# Minibinder edits against the archaeal DNA polymerase beta domain protein region

Target, DNA polymerase beta domain protein region (Archaea): MEIVLSTAREIDPESEVYIFGSVAEGRSLPSSDIDILIVTEKDAAEILPKLWERGVKTPFEIHVVKKNALEIYRRKTKLIKAEDYLATSKIPLAPS

Starting minibinder, the first baseline: SIEEELKILLDEFREVEKLIEKAKDSSEEQIEQVKKYFKRIKKDIEEDFKDLFKNAPGHLKEHVDQKEKEFENMAKNQAERIEEVEKKKKKKKQ

Structure prediction before any mutation:
């Protein structure tokens, strides 16, 4: 998780990172995907290859969207800011 | 609005084209991740189109269908391009 935050901020300091899906709803299992939404005006092609190079793969499922798509996601699913999730969770999402 | 949501969905899926183009010069591992991302996004957008059609006013349902067909054509083209990139990488490695 920390790698996702640092990489997104490195490429776009104004980017926002959210957790959604089963993890955000408190229903996650050990085999569950970790759904992450990166909100940025940069292209997905500028961000995703860097994340994959840094080892951000399964179980992480990264979604990259523009700011105008954020409100669509808010209507459909619960979003938790990654910083807020890390501050309140003892379950580590960032691999060493 | 429905028109704005349709544009956002198509624009989001269009971003995959940029990933595929970049993958031509990438490792096999990067190409595999592009393929996985394509499959995930395609599935998500298919579900979004189902919801948009279900909730669309009757006079806009045809418009939603037209945009869904546009998405389906994009998905076919992207799938073909990913396969071409995979085949070229395998041949080059052999």
């Amino acid at each position: 998780m920390e790698i996702v935050l640092s990489t997104a901020r490195e490429i776009d300091p104004e980017s926002e990172v959210y957790i959604f899906g089963s993890v955000a709803e408190g229903r996650s299992l050990p085999s569950s995907d970790i759904d992450i939404l990166i909100v940025t005006e940069k292209d997905a092609a500028e961000i995703l290859p860097k994340l994959w190079e840094r080892g951000v793969k399964t179980p992480f499922e990264i979604h990259v969207v523009k700011k105008n798509a954020l409100e669509i996601y808010r209507r459909k699913t619960k979003l938790i800011k990654a910083e807020d999730y890390l501050a309140t969770s003892k379950i580590p999402l960032a691999p060493s | 609005s429905i028109e704005e949501e349709l544009k956002i969905l198509l624009d989001e899926f269009r971003e995959v084209e940029k990933l595929i183009e970049k993958a031509k010069d990438s490792s096999e591992e990067q190409i595999e991740q592009v393929k996985k991302y394509f499959k995930r996004i395609k599935k998500d957008i298919e579900e979004d189109f189902k919801d948009l059609f279900k909730n669309a006013p009757g006079h806009l349902k045809e418009h939603v269908d037209q945009k869904e067909k546009e998405f389906e054509n994009m998905a076919k083209n992207q799938a073909e391009r990913i396969e071409e990139v995979e085949k070229k990488k395998k041949k080059k490695k052999q």

The structures and the binding outcomes on this page are all computed, not measured, and any of them could be wrong.

## 1. Round 1: L6M/E15D/K22N

According to the structural model, L6M/E15D/K22N left binding to the target about where it was, so the baseline stayed as it was. All three positions are on the binder's helix 1. L6 had no lasting contact with the target, and neither did M6. E15 sat near the target's D43, a like charge, while its side chain hydrogen-bonded to the backbone of A44. D15 gave up that bond and formed a salt bridge with the target's K66 instead. K22 had hydrogen-bonded to the backbone of A45, and N22 kept only a slight touch there. The new salt bridge may have offset the lost hydrogen bonds, though the three edits were not separated.

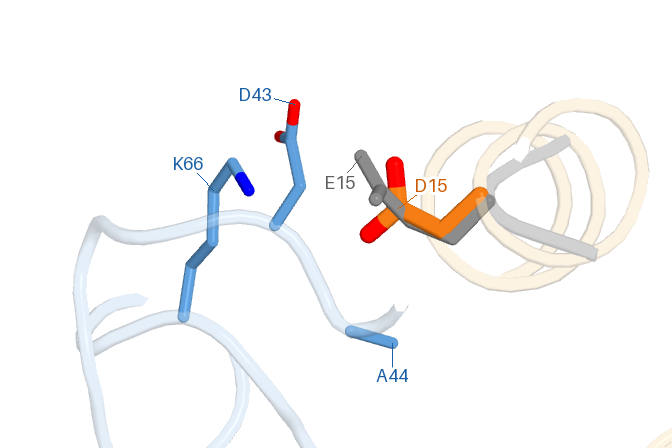
Close-up of E15D with target residues D43, A44 and K66; the old side chain is gray, the new one orange and the target's residues blue. These views use one predicted model apiece and draw its polar contacts as dashes; a bond that most other predictions lack is treated as absent in the text.

## 2. Round 2: L19F/E29N

What happened to predicted binding with L19F/E29N is that it went down, and the baseline was kept. L19, on helix 1, lay against the target's A45, L48, P49 and W52, a greasy patch. F19 covered the same four residues and added A44. On helix 2, E29 had packed against the target's K57 and paired with its positive charge; N29 made no lasting contact. Losing that charge pair is a plausible reason for the drop, but the larger ring at 19 cannot be ruled out, since the edits came together.

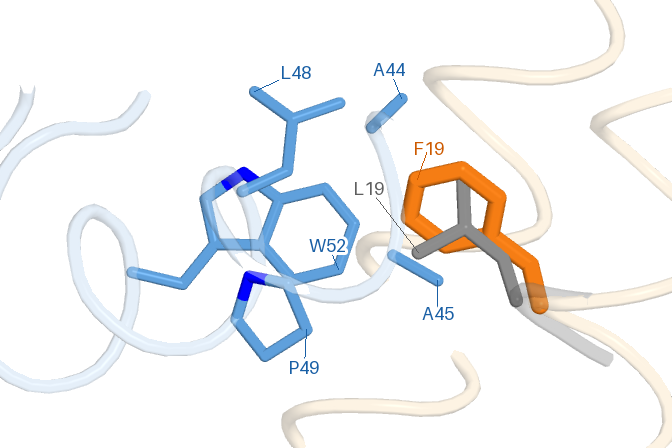
Close-up of L19F with target residues A44, A45, L48, P49 and W52.

## 3. Round 3: Y37R/R40Q

For the Y37R/R40Q variant, the predicted strength of binding shrank, and the baseline did not change. Both residues are on helix 2. Y37 had rested on the target's L48 and W52. R37 kept L48, lost W52 and gained a hydrogen bond to the backbone of I62. R40 had formed a salt bridge with the target's E61 and a hydrogen bond to the backbone of I62; Q40 still lay against E61 but had neither. The likely cost was an aromatic side chain traded for a charged one beside W52, a salt bridge lost, or both.

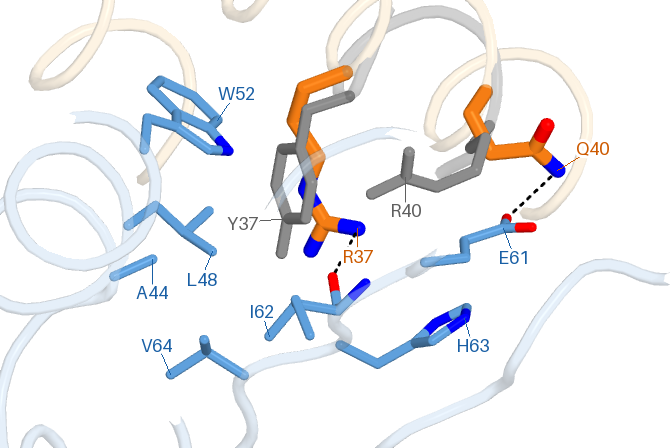
Close-up of Y37R and R40Q with target residues A44, L48, W52, E61, I62, H63 and V64.

## 4. Round 4: E5M/E15M

According to the structural model, E5M/E15M left binding to the target roughly unaffected, and the baseline stood. E5, near the start of helix 1, had packed against the target's I72 and formed a salt bridge with R75. M5 made no lasting contact. M15 lost the hydrogen bond to the backbone of A44 but packed against D43 and A44, while the binder's K18 no longer packed on D43. M15 also removed a negative charge from beside D43, which may have helped balance the losses. At the least, the E5 salt bridge did not look essential.

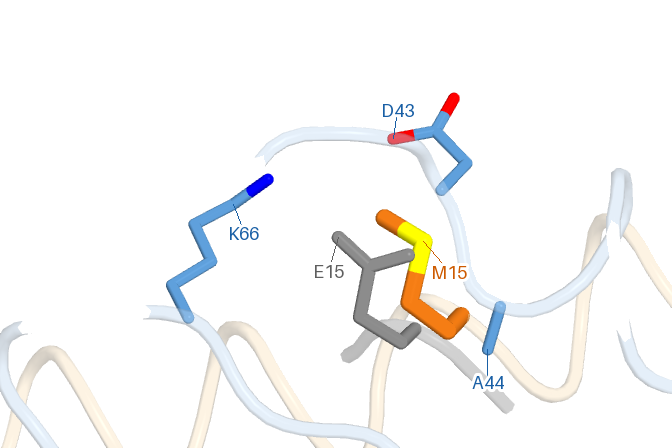
Close-up of E15M with target residues D43, A44 and K66.

## 5. Round 5: Q30G/Q33W/R40I

What happened to predicted binding with Q30G/Q33W/R40I is that it fell, so the baseline remained. All three edits are on helix 2. Q30 had lain against the target's P49 and W52 and hydrogen-bonded to the backbone of P49; G30, with no side chain, lost all of this. W33 kept W52 but lost K57. I40 still packed on E61, without the salt bridge or the hydrogen bond to I62. Elsewhere, the binder's E15 gained packing on A44 and I41 on H63, while K22 lost its hydrogen bond to A45. The lost side chain at 30 and the lost charge at 40 are both reasonable suspects, and the round does not tell them apart.

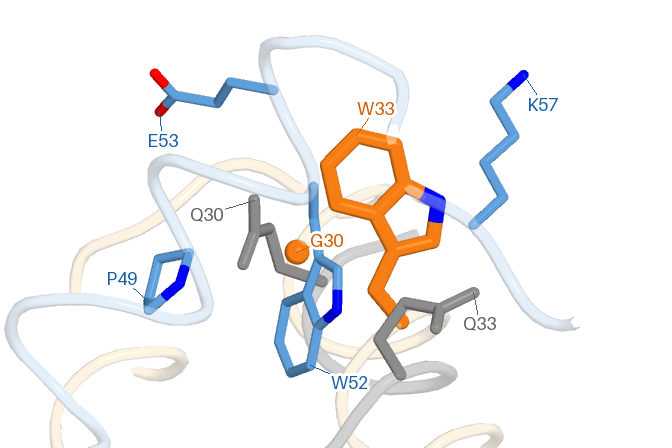
Close-up of Q33W and Q30G with target residues P49, W52, E53 and K57.

## 6. Round 6: L19E/Q33L/K36M

For the L19E/Q33L/K36M variant, the predicted strength of binding shrank by a large margin, and the baseline was kept. L19 had covered the greasy patch of A45, L48, P49 and W52, and Q33 had packed against W52 and K57. K36, also on helix 2, had made only slight contact with the target's T58. The model did not settle on a reliable placement for this variant, so its new contacts cannot be read. A charged side chain at 19, facing nonpolar residues, is the most obvious problem, though the other two edits were present as well.

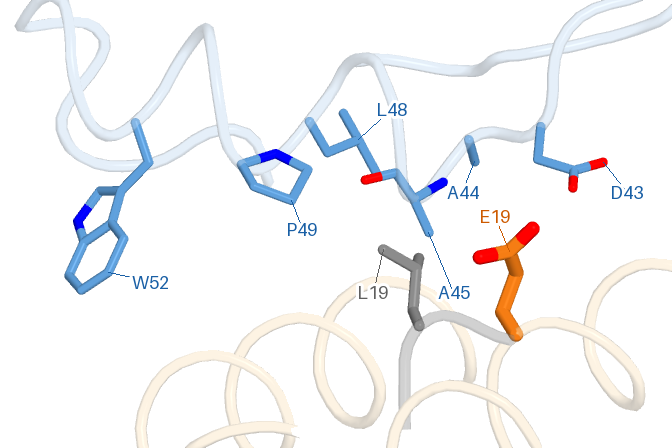
Close-up of L19E with target residues D43, A44, A45, L48, P49 and W52.

## 7. Round 7: K18N/K36N

According to the structural model, K18N/K36N left binding to the target nearly unchanged, and the baseline stayed in place. K18, on helix 1, had packed against the target's D43 and paired with its charge. N18 only brushed D43 and A45. K36 had touched T58 lightly, and N36 made no lasting contact. The contacts alone would suggest a loss here, and they do not explain why none was predicted. The K18 salt bridge may simply contribute little.

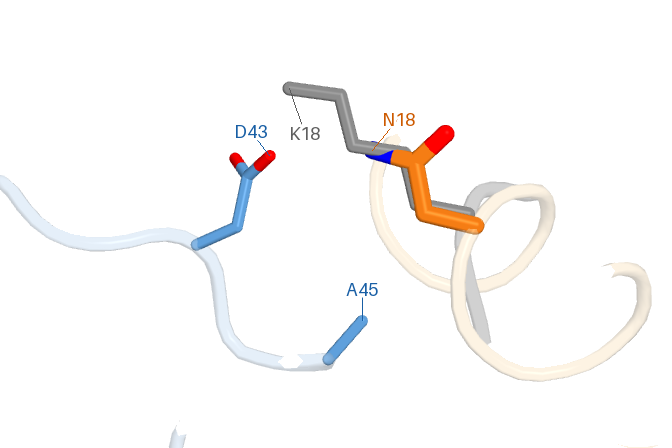
Close-up of K18N with target residues D43 and A45.

## 8. Round 8: E5D/E15D

What happened to predicted binding with E5D/E15D is that it stayed about level, and the baseline carried on. D5 kept both contacts of E5, packing on the target's I72 and pairing with R75. D15 again swapped the hydrogen bond to the backbone of A44 for a salt bridge with K66, and stayed close to the like charge of D43. Both edits shortened a side chain while keeping its negative charge, which probably explains why so little changed.

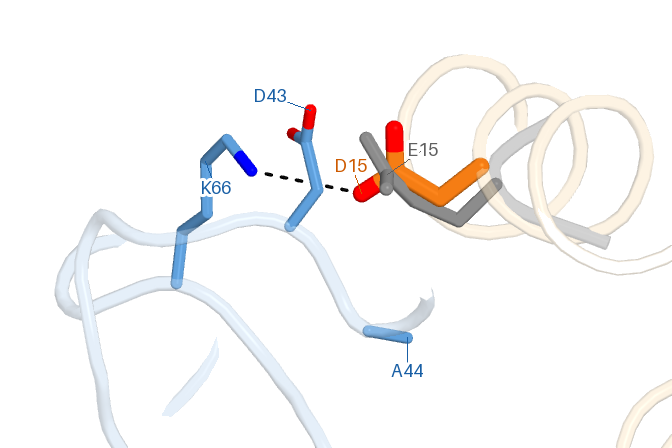
Close-up of E15D with target residues D43, A44 and K66.

## 9. Round 9: E5R/E15D

For the E5R/E15D variant, the predicted strength of binding persisted at about the same level, and the baseline held. R5 carries the same charge as the target's R75, so the salt bridge was gone, and only a faint contact with I72 was left. D15 packed on A44 this time, without the salt bridge to K66. The binder's R40 gained a hydrogen bond to H63. As with M5, losing the pairing with R75 brought no clear predicted penalty, which suggests that position 5 is a forgiving edge of the interface.

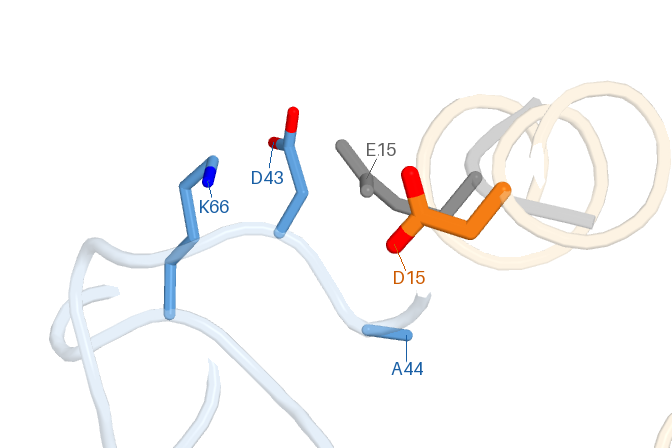
Close-up of E15D with target residues D43, A44 and K66.

## 10. Round 10: E5F/E12I/L19Y

According to the structural model, E5F/E12I/L19Y sharply decreased binding to the target, and the baseline was unchanged. All three edits are on helix 1. E5 had its contacts with I72 and R75, E12 had touched V64, V65 and Y73 lightly, and L19 had covered A45, L48, P49 and W52. No dependable placement came out of the model, so what the new side chains did is unknown. Y19 is bulkier and more polar than leucine, which may suit the greasy patch poorly, but the blame cannot be assigned to one edit.

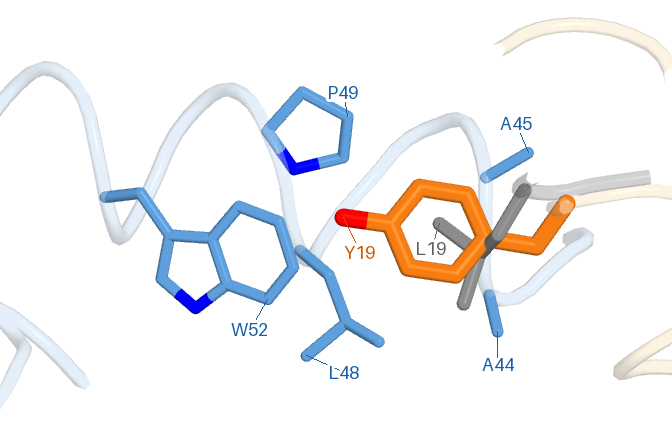
Close-up of L19Y with target residues A44, A45, L48, P49 and W52.

## 11. Round 11: L19I/V34A

What happened to predicted binding with L19I/V34A is that it stayed put, or close to it, and the baseline was retained. I19 packed on A44, A45 and W52, giving up L48 and P49. On helix 2, V34 had rested on the target's W52, and the smaller A34 still did. Both positions stayed nonpolar, which is probably why the change was tolerated.

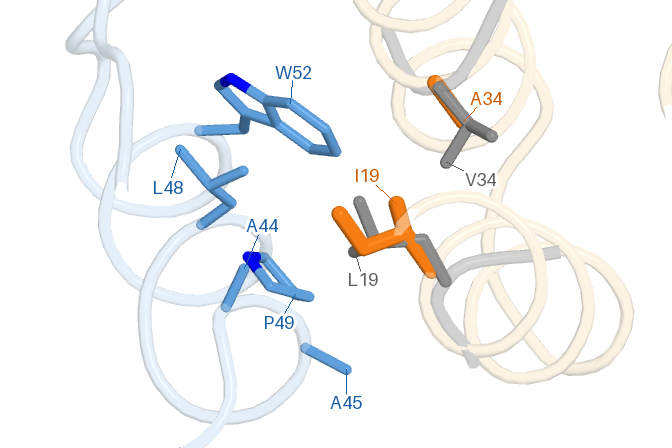
Close-up of L19I and V34A with target residues A44, A45, L48, P49 and W52.

## 12. Round 12: E5D/R40M

For the E5D/R40M variant, the predicted strength of binding grew, and this design became the new baseline. D5 kept the packing on I72 and the salt bridge with R75, as it had in round 8. M40 gave up the salt bridge with E61 and the hydrogen bond to I62, but packed on both E61 and H63. The binder's D44 also gained a hydrogen bond to H63. Since E5D had made little difference alongside E15D, R40M is the likelier source of the gain. Being nonpolar cannot be the whole reason, because I40 had been part of a weaker variant.

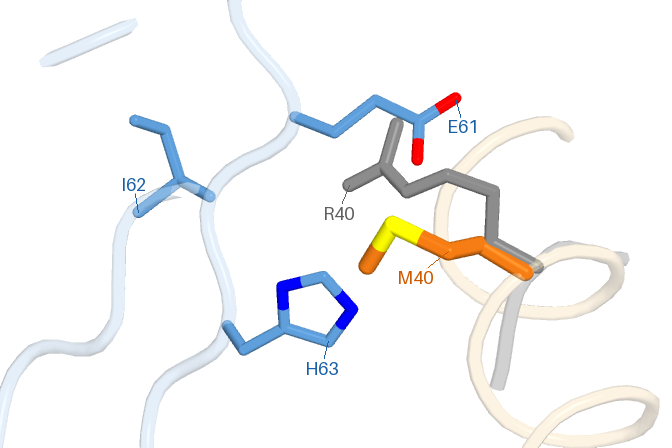
Close-up of R40M with target residues E61, I62 and H63.

## 13. Round 13: Q30I/Q33D/I41R

According to the structural model, Q30I/Q33D/I41R increased binding to the target, and the baseline moved to this design. I30 kept the packing on P49 and W52 but lost the hydrogen bond to P49. D33 stayed against W52 and K57 and added a salt bridge with K57. R41, which replaced an isoleucine that only grazed H63, hydrogen-bonded to Y73. Around them, the binder's E12 exchanged a hydrogen bond to Y73 for one to the backbone of K66 and packed on A69, and K22 exchanged its hydrogen bond to A45 for packing. The opposite charges of D33 and K57 offer a simple partial reason, but the three edits were not tested apart.

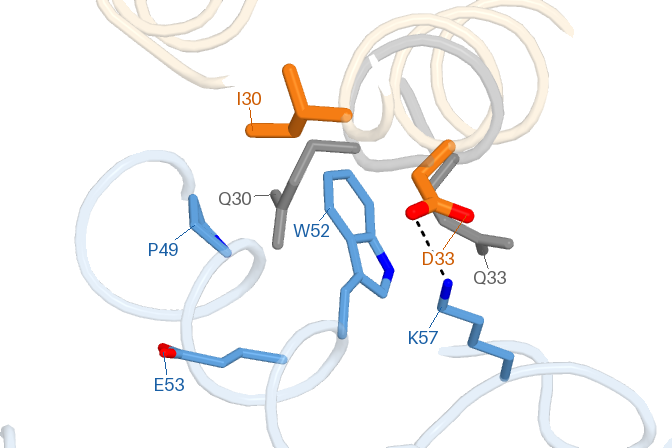
Close-up of Q30I and Q33D with target residues P49, W52, E53 and K57.

## 14. Round 14: D5N/L19I/Y37K

What happened to predicted binding with D5N/L19I/Y37K is that it went down steeply, and the baseline stayed with the round 13 design. D5 had paired with R75, L19 had covered the greasy patch, and Y37 had packed on L48 and W52 with a hydrogen bond to the backbone of V64. The model gave no trustworthy placement for the variant. L19I had been tolerated in round 11, and position 5 had been forgiving, so Y37K draws the most suspicion: like R37, it put a positive charge where an aromatic ring had met W52.

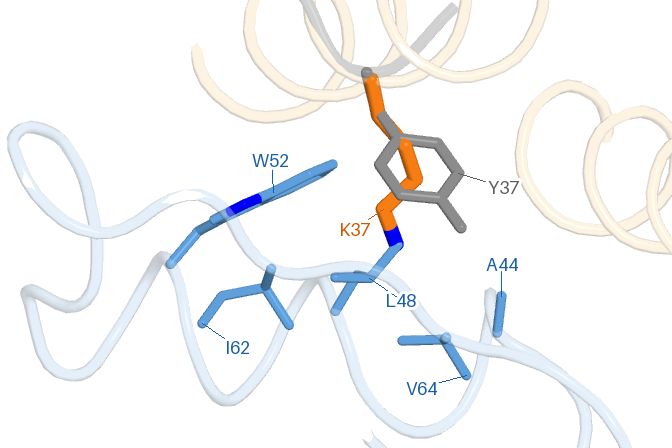
Close-up of Y37K, laid onto the earlier design's pose, with target residues A44, L48, W52, I62 and V64.

## 15. Round 15: E12T/Q78Y

For the E12T/Q78Y variant, the predicted strength of binding grew, and the baseline passed to this design. E12 had packed on V65 and A69 and hydrogen-bonded to the backbone of K66, whereas T12 only skimmed V64 and V65. Q78, on helix 3, had no lasting contact with the target, and neither did Y78. The binder's D44 also lost its hydrogen bond to H63. The contacts do not explain this gain.

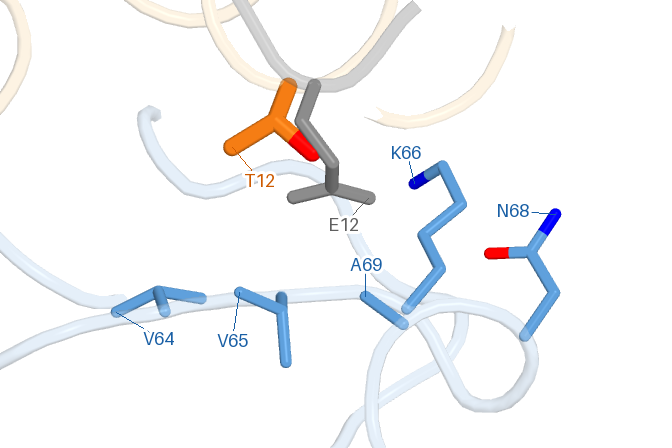
Close-up of E12T with target residues V64, V65, K66, N68 and A69.

## 16. Round 16: E15Q/D48T/E80S

According to the structural model, E15Q/D48T/E80S decreased binding to the target, and the baseline was not replaced. By this point E15 packed on D43, hydrogen-bonded to the backbone of A44 and formed a salt bridge with K66. Q15 kept the hydrogen bond and packed on A44, but lost the salt bridge. At the end of helix 2, D48 had paired with the target's K76, and T48 kept only a hydrogen bond. Position 80, on helix 3, had no lasting contact before or after. Two negative charges facing lysines were lost, which may account for the drop.

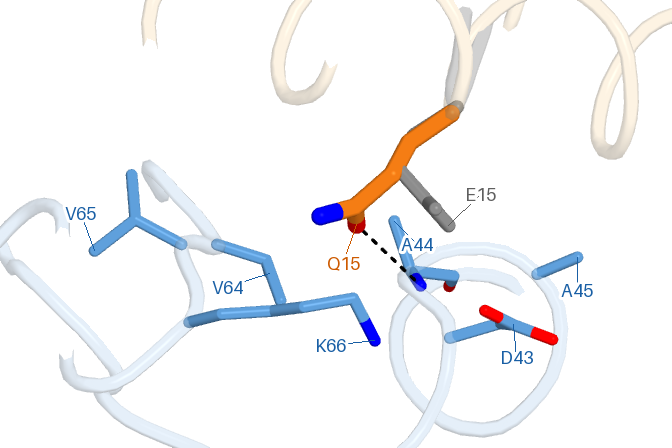
Close-up of E15Q with target residues D43, A44, A45, V64, V65 and K66.

## The final design

The round 15 design was the overall best, and it was predicted to bind far better than the starting one. It carries E5D/E12T/Q30I/Q33D/R40M/I41R/Q78Y.

Final design: SIEEDLKILLDTFREVEKLIEKAKDSSEEIIEDVKKYFKMRKKDIEEDFKDLFKNAPGHLKEHVDQKEKEFENMAKNYAERIEEVEKKKKKKKQ

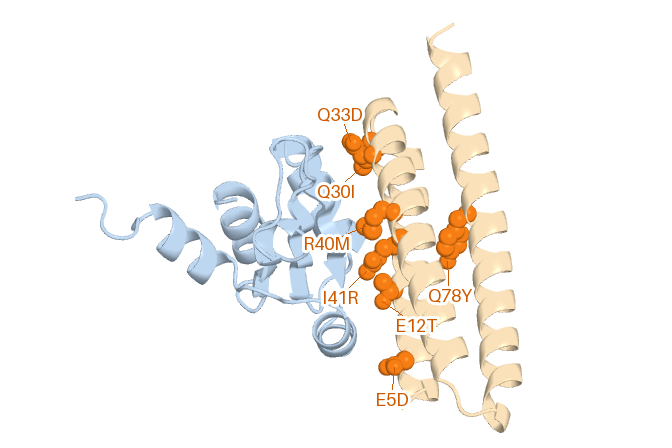
The whole final complex, with the target in pale blue, the binder in pale orange, and the side chains that differ from the start as orange spheres.

## What this target wants from a binder

The predictions favor a nonpolar core built around the target's A45, L48, P49 and W52. Binder positions 19, 30, 34 and 37 carry it. Position 19 favors an aliphatic side chain: leucine stayed throughout and isoleucine was tolerated once, while variants with F, Y or E there all did worse, always alongside other edits. Position 34 accepted alanine in place of valine. Position 30 seems to need a real side chain, with isoleucine in the final design and glycine in a weaker variant. Position 37 favors tyrosine, and both variants with a positive charge there lost ground.

Around that core, the predictions favor negative charges facing the target's lysines: position 33 toward K57, where aspartate was kept, and position 48 toward K76. E29 may help at K57 too. Position 15 is looser, since aspartate and methionine were both tolerated early on, although glutamine came with a loss later. Positions 5 and 18 also face charged target residues, but several losses of contact there cost little.

Near E61 and H63, methionine at 40 is favored over glutamine or isoleucine, with the caution that those two were tried in different company. The clearest things to avoid are a charge at 19 or a positive charge at 37. Contacts are also an incomplete guide: the gain with E12T/Q78Y came as visible contacts were lost.